# Editing a Nanobody Against a Hymenobacter Core-Binding Domain

The target, from a Hymenobacter core-binding (CB) domain-containing protein: MLHTAAFTTWMLNQGYPPKTPRAYLRDIERAVARTGVALEPISVANTNQLLHRIDNESLARTRKQISNDKSAVNCYHEFRTGLALPGYKRRGAQLAAAV

The starting nanobody: QVQLQESGGGLVAAGGSLRLSCAASGNISSIDRVGWYRQAPGKERELVASIFKSGIILYADSVKGRFTISRDNAKNTVYLAMASLKPEDTAVYYCAAFEVRPSSGRRPRYERFDYWGQGTQVTVSS

This is the structural model for those sequences.
Amino acid sequence: MLHTAAFTTWMLNQGYPPKTPRAYLRDIERAVARTGVALEPISVANTNQLLHRIDNESLARTRKQISNDKSAVNCYHEFRTGLALPGYKRRGAQLAAAV
Amino acid sequence: QVQLQESGGGLVAAGGSLRLSCAASGNISSIDRVGWYRQAPGKERELVASIFKSGIILYADSVKGRFTISRDNAKNTVYLAMASLKPEDTAVYYCAAFEVRPSSGRRPRYERFDYWGQGTQVTVSS
């Protein structure tokens, strides 16, 4: 369901470190499985529903785990649509160590 | 900077076809993707189709099989061929280009910029 190869290629072109796309995909897949909320087909509504469910996991997960999941989901949404979600800041990733 | 100029919009009967063009000028070396977006009155802007620098193409489900995005690198132009048009395709169509480049400074980061055309009206009559 996720566009994994295209997402990976796009993320590398955005300057993300080489291992980050796999980590984000793993975080998204686990969040979908955990919450039962599908991210595809992509829409603002589906993405917001998944993000809301992730936010509501605070009793079971750390702040860092929640933040990582939300970053991965927002990144995938921007890949799919070209646009950040309303209310999400669209600044890019910090550059990894220079290649 | 990047400037985008759309053309090819107009009035067409249902079932008809149009081809939109998006001509890019300026420094396009850092453009990662070009997309067509549309906005109907009272609705939010939505993605129609994207073509990435890599050649990957994505379509909205509502237009799959009817619309085709392509590019001509010699002309720095991206096209949207629209076939089997329906009244619900009526909208202003925008071309957008998305740039990714590193910033300068002590802690460089990737900066993202978006550039938009003026829009071209497509009206599909029943």
């Amino acid at each position: 369901m996720l566009h994994t190869a295209a997402f990976t290629t796009w993320m590398l072109n955005q300057g993300y470190p080489p291992k980050t796309p796999r980590a984000y995909l793993r975080d998204i897949e686990r969040a979908v499985a955990r919450t039962g909320v599908a991210l595809e087909p992509i829409s603002v509504a589906n993405t917001n529903q998944l993000l809301h469910r992730i936010d509501n996991e605070s009793l079971a997960r750390t702040r860092k785990q929640i933040s990582n999941d939300k970053s991965a989901v927002n990144c995938y949404h921007e890949f799919r649509t070209g646009l950040a979600l309303p209310g999400y800041k669209r600044r890019g990733a910090q550059l990894a160590a220079a290649v | 900077q990047v400037q985008l100029q759309e053309s090819g919009g107009g009035l067409v009967a249902a079932g008809g076809s149009l081809r939109l063009s998006c001509a890019a000028s300026g420094n396009i070396s850092s453009i990662d993707r070009v997309g067509w977006y549309r906005q109907a009155p009272g609705k939010e802007r939505e993605l129609v189709a994207s073509i990435f620098k890599s050649g990957i193409i994505l379509y909205a489900d509502s237009v799959k099989g009817r619309f085709t995005i392509s590019r001509d690198n010699a002309k720095n132009t991206v096209y949207l061929a629209m076939a089997s048009l329906k009244p619900e395709d009526t909208a202003v169509y925008y071309c957008a280009a998305f740039e990714v480049r590193p910033s300068s400074g002590r802690r460089p980061r990737y900066e993202r910029f978006d550039y938009w055309g003026q829009g071209t009206q497509v009206t599909v009559s029943s």

The site includes two helical stretches of the target, around Trp10 and Phe79, and loops around Leu83 and Arg90. All three of the nanobody's binding loops (CDRs) touch it, as does its framework. Numbering is sequential along each chain, not by an antibody scheme.

All structures and outcomes here come from computational assessment of a predicted interface, not from measurement. Each trial edits the best design so far, called the parent. Residues are the binder's unless identified as the target's.

## Trial 1

P108K and D114Q change CDR3 residues that graze target Leu95 and Arg90, respectively. The pair appears favorable to predicted binding and is carried forward. Lys108 finds no steady partner and Gln114 only brushes target Leu83, so the contacts do not explain the gain.

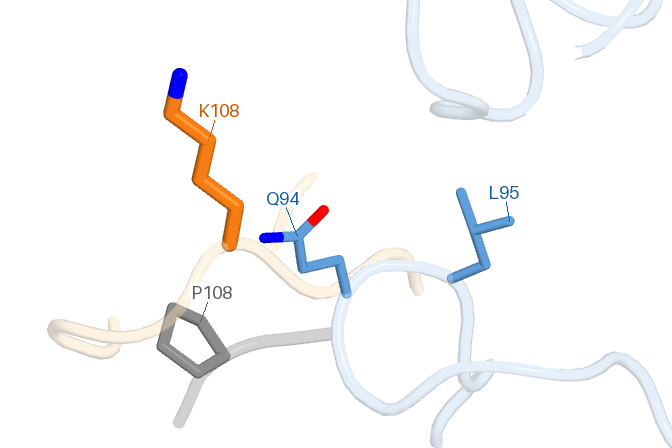
P108K near target Gln94 and Leu95, with the old side chain gray, the new one orange and target residues blue. The close-ups each come from a single predicted structure, whose polar contacts are dashed; some don't hold up in repeat predictions, and the text doesn't count them.

## Trial 2

V100L, E111R and F113T alter CDR3. Val100 packs against target Gln14, Glu111 has no steady contact, and Phe113 skims target Ala98. Introducing them leaves predicted affinity about the same, and the parent stays. Leu100 preserves the packing while the other two make no lasting contact, which may explain the tolerance.

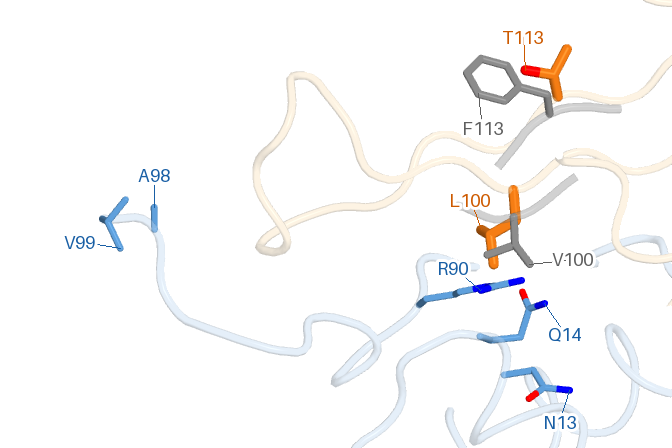
V100L and F113T near target Gln14, Arg90 and Ala98.

## Trial 3

F98Y and F113N replace two CDR3 rings, the first resting on target Gly82 and Leu83, the second skimming target Ala98. This form is predicted to grip far less tightly. Tyr98 hydrogen-bonds to target Glu78, but both it and Tyr37 lose their packing on target Leu83. Since Phe113 was dispensable in trial 2, disturbance of this nonpolar patch is the likelier cause.

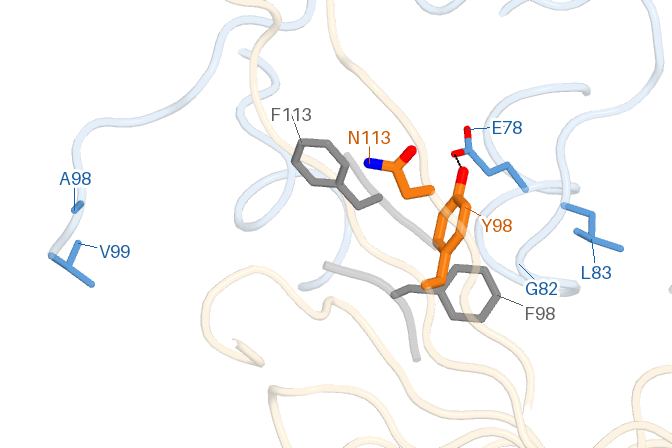
F98Y and F113N near target Glu78, Leu83 and Ala98.

## Trial 4

S54N changes a CDR2 serine grazing target Thr9. V100L and Y110R change residues packed against target Gln14, with Tyr110 also covering target Gly15. The variant shows improved predicted binding and becomes the parent. Arg110 hydrogen-bonds to the backbone of target Asn13, which Asn54 also brushes. These polar side chains may suit that polar helix end, though neither is tested alone.

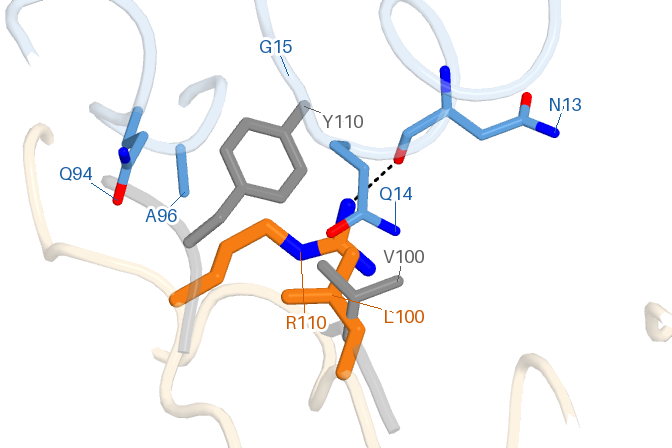
Y110R and V100L near target Asn13, Gln14 and Gly15.

## Trial 5

L58V shortens a CDR2 leucine lying against target His3 and Phe79, while R110E reverses the charge beside the backbone of target Asn13. Given these edits, the binder is expected to bind far worse. It cannot be placed reliably. Valine has less reach, and glutamate cannot donate arginine's hydrogen bond, so either could be responsible.

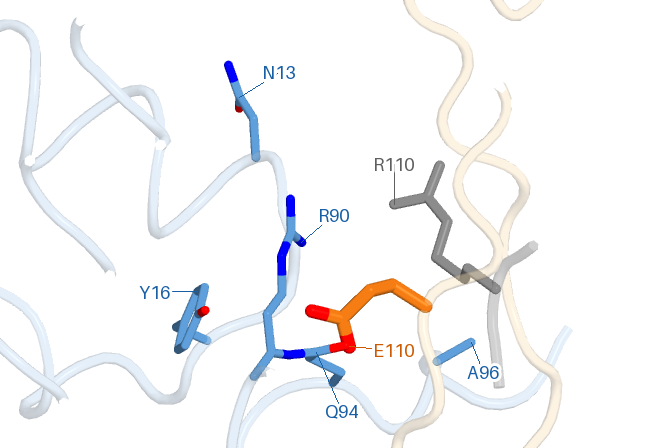
R110E overlaid on the parent's pose, near target Asn13, Arg90 and Gln94.

## Trial 6

F98R replaces the ring on target Gly82 and Leu83, and S103P a CDR3 serine grazing target Ala96. The pair seems strongly unfavorable to predicted binding. No trustworthy complex emerges. A charge probably suits the nonpolar patch poorly, though proline may also distort the loop.

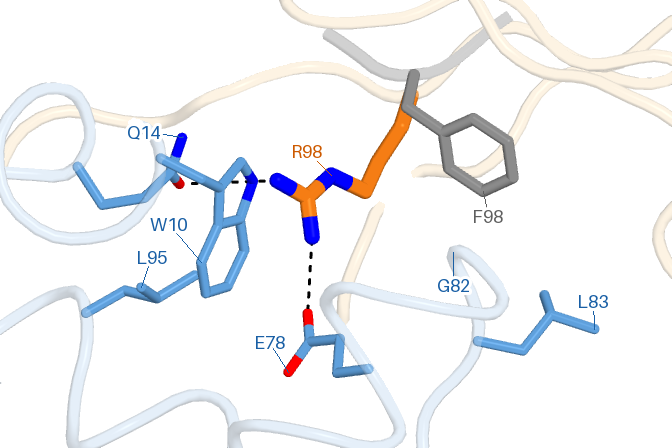
F98R near target Glu78, Gly82 and Leu83.

## Trial 7

L58Q and F98Q put amides in place of the side chains on target Phe79 and Leu83, while G105I changes a CDR3 glycine with no steady contact. Introducing them sharply lowers predicted affinity. The binding geometry is uncertain, but making two hydrophobic contacts polar is a plausible cause.

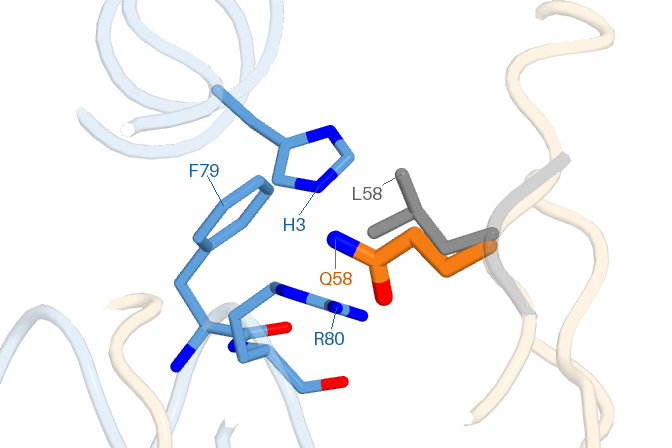
L58Q overlaid on the parent's pose, near target His3, Phe79 and Arg80.

## Trial 8

L58V and F98N shrink those same two side chains. R112Q removes a CDR3 arginine that forms a salt bridge with target Glu78 and lies against target Arg90, despite their like charges. This form grips much less tightly in the prediction. The binder shifts, Val58 and Asn98 make only glancing contacts, and Gln112 holds target Glu78 by a hydrogen bond alone. All three losses may contribute.

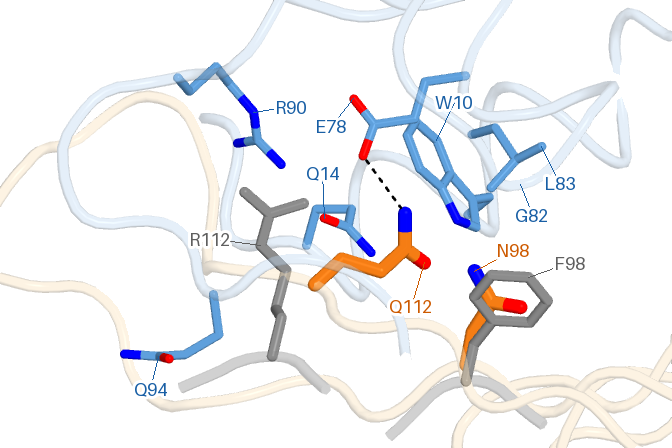
R112Q and F98N near target Glu78, Gly82 and Arg90.

## Trial 9

Y59S, R109M and R110Y change residues that hydrogen-bond to target Arg80, Gln94 and Asn13, respectively, Tyr59 doing so through its backbone. The variant shows reduced predicted binding. All three bonds disappear, and Tyr110's restored packing on target Gln14 and Gly15 apparently does not compensate.

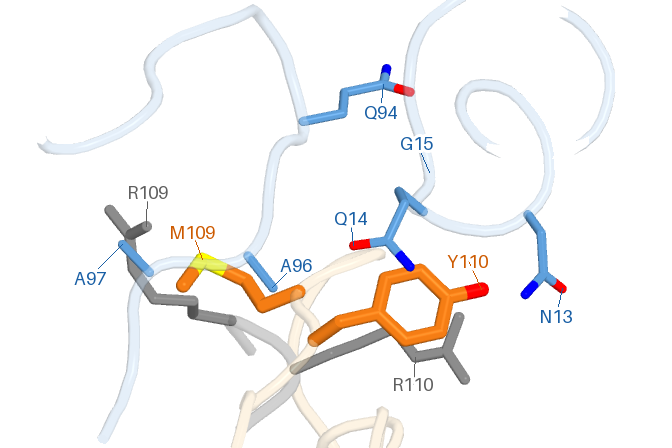
R110Y and R109M near target Asn13, Gln14 and Gln94.

## Trial 10

F52V shrinks a CDR2 ring packed against target Trp10 and Phe79. S103R and R106L change residues that graze target Ala96 and Ala98. With these edits the binder is expected to bind better, and it becomes the parent.

Val52 only brushes target Trp10, but Arg103 reaches the backbone of target Gln94 and packs against target Ala96. Leu106 has no steady partner. Elsewhere, Asn54 gains a hydrogen bond to target Asn13, and Asp61 a salt bridge with target Arg80. Arginine's reach and a resettled CDR2 may both help.

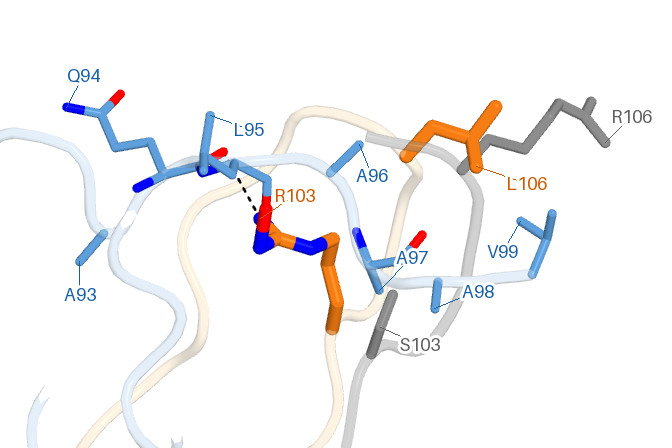
S103R and R106L near target Gln94, Ala96 and Ala98.

## Trial 11

K53Y changes a CDR2 lysine skimming target Asn13, L106F a residue without steady contact, and R112P the partner of target Glu78. The set seems highly unfavorable to predicted binding. The binder moves, and Tyr53 packs against target Asn13 while Asn54 loses its bond there. Pro112 makes no lasting contact, so the missing salt bridge is a likely contributor.

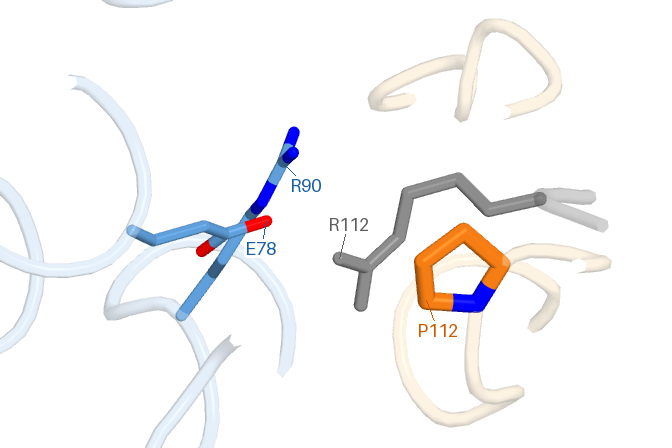
R112P near target Glu78 and Arg90.

## Trial 12

D32E lengthens a CDR1 residue hydrogen-bonded to target Gln14. R103P and R112K replace the arginines at target Gln94 and Glu78. Introducing them greatly lowers predicted affinity. In a shifted pose, Glu32 keeps its bond, Pro103 rests on target Leu95, and Lys112 loses contact as Arg101 takes over the salt bridge. Positive charge alone may not suffice at position 112, though proline confounds the comparison.

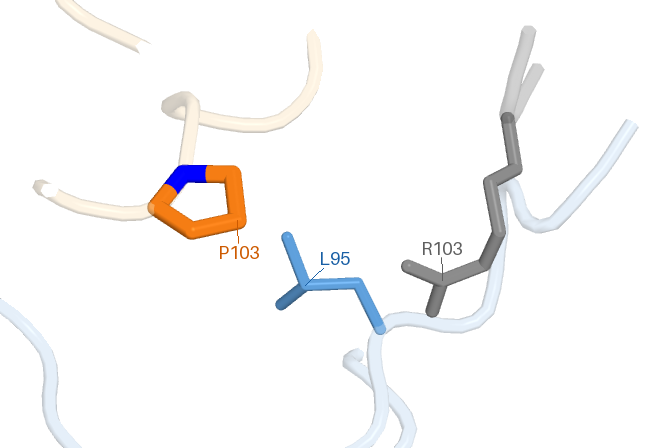
R103P near target Leu95, with the parent overlaid on the new pose.

## Trial 13

R33W, R109L and R112H replace arginines bonded to the target's Phe79 backbone, Gln94 and Glu78, respectively. This form is predicted to grip far less tightly. Its placement is unreliable, perhaps because none of the replacements matches arginine's reach and multiple hydrogen-bond donors.

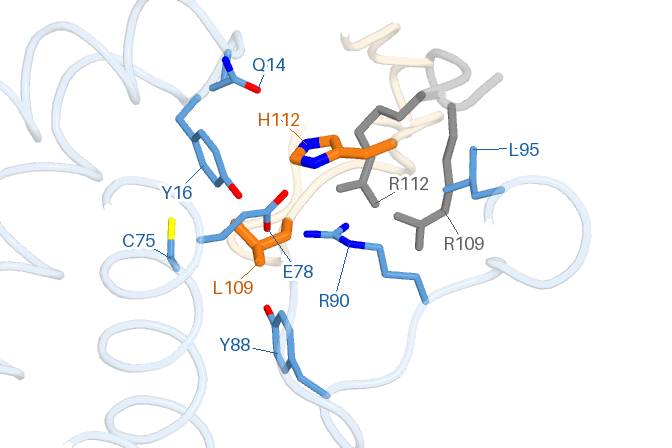
R112H and R109L near target Glu78, Arg90 and Leu95.

## Trial 14

D32N, Y59F and F98L make conservative changes at the contacts with target Gln14, Arg80 and Leu83, respectively. The variant shows greatly reduced predicted binding. There is no dependable structure to explain this. Position 98 may need phenylalanine's flat shape as well as its hydrophobicity, but the other edits could matter too.

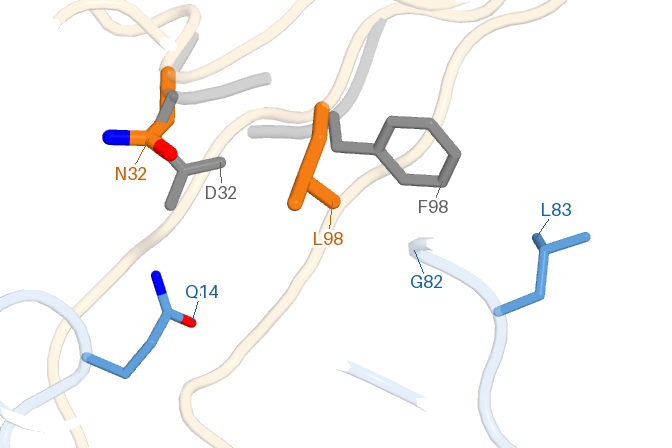
F98L and D32N overlaid on the parent's pose, near target Gln14, Gly82 and Leu83.

## Trial 15

K53S changes the lysine skimming target Asn13, and L100M the leucine packed against target Gln14. Given both, the binder is expected to bind worse. Ser53 bonds to target Asn13, but Asn54 stops doing so, and Met100 only grazes target Gln14. The likely net effect is one bond traded for another, with looser packing.

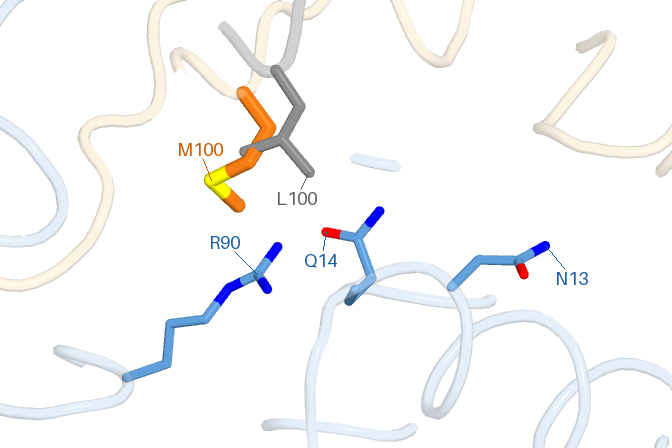
L100M near target Asn13, Gln14 and Arg90.

## Trial 16

I56T changes a CDR2 residue resting on target Ala6 and Thr9, L100I the leucine on target Gln14, and L106R a residue without steady contact. Together they seem strongly unfavorable to predicted binding. The binder shifts, leaving Thr56 and Ile100 in only light contact and Arg106 free. Weaker packing at both places along this helix is the probable reason.

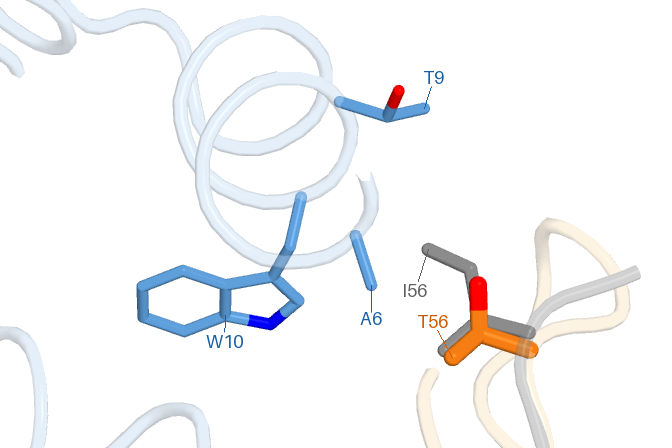
I56T near target Ala6, Thr9 and Trp10.

## Trial 17

I56Y, L58F and Y59Q alter the CDR2 stretch that meets target Ala6, Thr9, Phe79 and Arg80. Introducing them markedly lowers predicted affinity. The new rings still pack, but the binder moves, Gln59 loses contact, and hydrogen bonds to target Asn13 and Gln14 vanish. The extra bulk may push these polar partners apart.

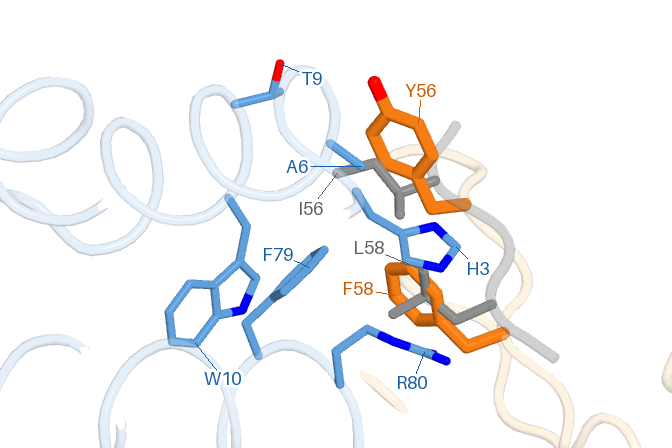
L58F and I56Y near target Ala6, Thr9 and Phe79.

## Trial 18

I56V and L58V each trim one carbon, from side chains on target Ala6 and Thr9 and on target Phe79 and Arg80, respectively. This form grips far less tightly in the model. Both valines lose their packing, and the shifted binder gives up the bonds from Tyr59 and Asp61 to target Arg80. Alongside trial 17, this suggests a surface that is selective about size.

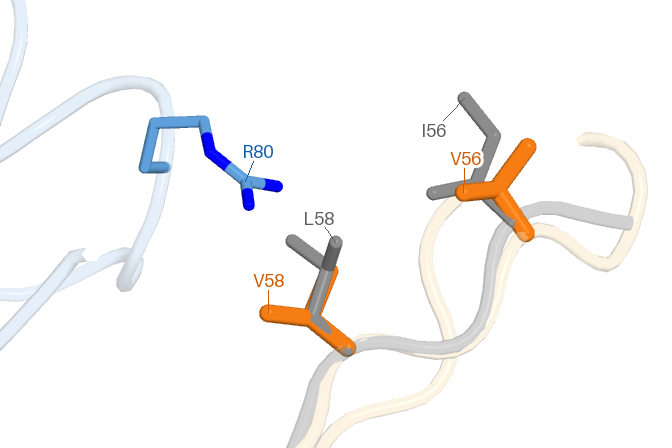
L58V and I56V near target Arg80, with the parent overlaid on the new pose.

## What the target wants from a binder

The best design comes from trial 10 and carries F52V, S54N, V100L, S103R, R106L, P108K, Y110R and D114Q. It is predicted to bind far better than the start, with a confidently modelled interface.

Its sequence: QVQLQESGGGLVAAGGSLRLSCAASGNISSIDRVGWYRQAPGKERELVASIVKNGIILYADSVKGRFTISRDNAKNTVYLAMASLKPEDTAVYYCAAFELRPRSGLRKRRERFQYWGQGTQVTVSS

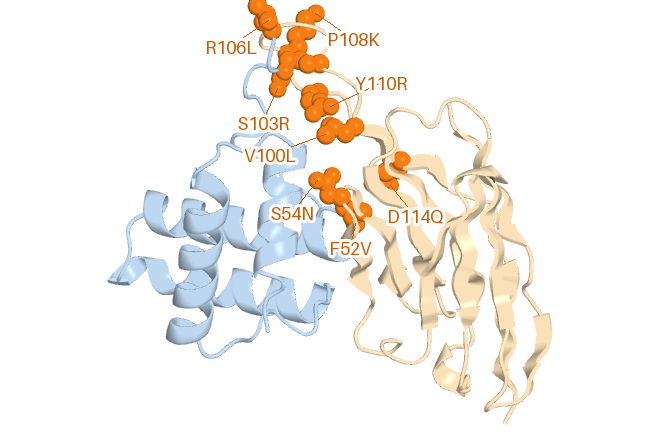
The final complex, with the target pale blue, the binder pale orange and side chains that differ from the start as orange spheres.

Every trial combines edits, so single-position preferences remain inferences. The predictions favor closely fitted hydrophobic side chains: Phe98 on target Gly82 and Leu83, supported by Tyr37 and Trp116, Ile56 on target Ala6 and Thr9, Leu58 on target Phe79 and Arg80, and Leu100 on target Gln14.

Around these, they favor polar partners: Asp32 for target Gln14, Asn54 for target Asn13, and Asp61 and the Tyr59 backbone for target Arg80. Arginines supply long-reaching bonds, from position 112 to target Glu78, from 103 and 109 to target Gln94, and from 33 to the backbone of target Phe79.

The predictions argue against replacing Phe98 or Arg112 and against resizing Ile56 or Leu58. Every variant that does so fares far worse in the model, even when the substitution looks conservative.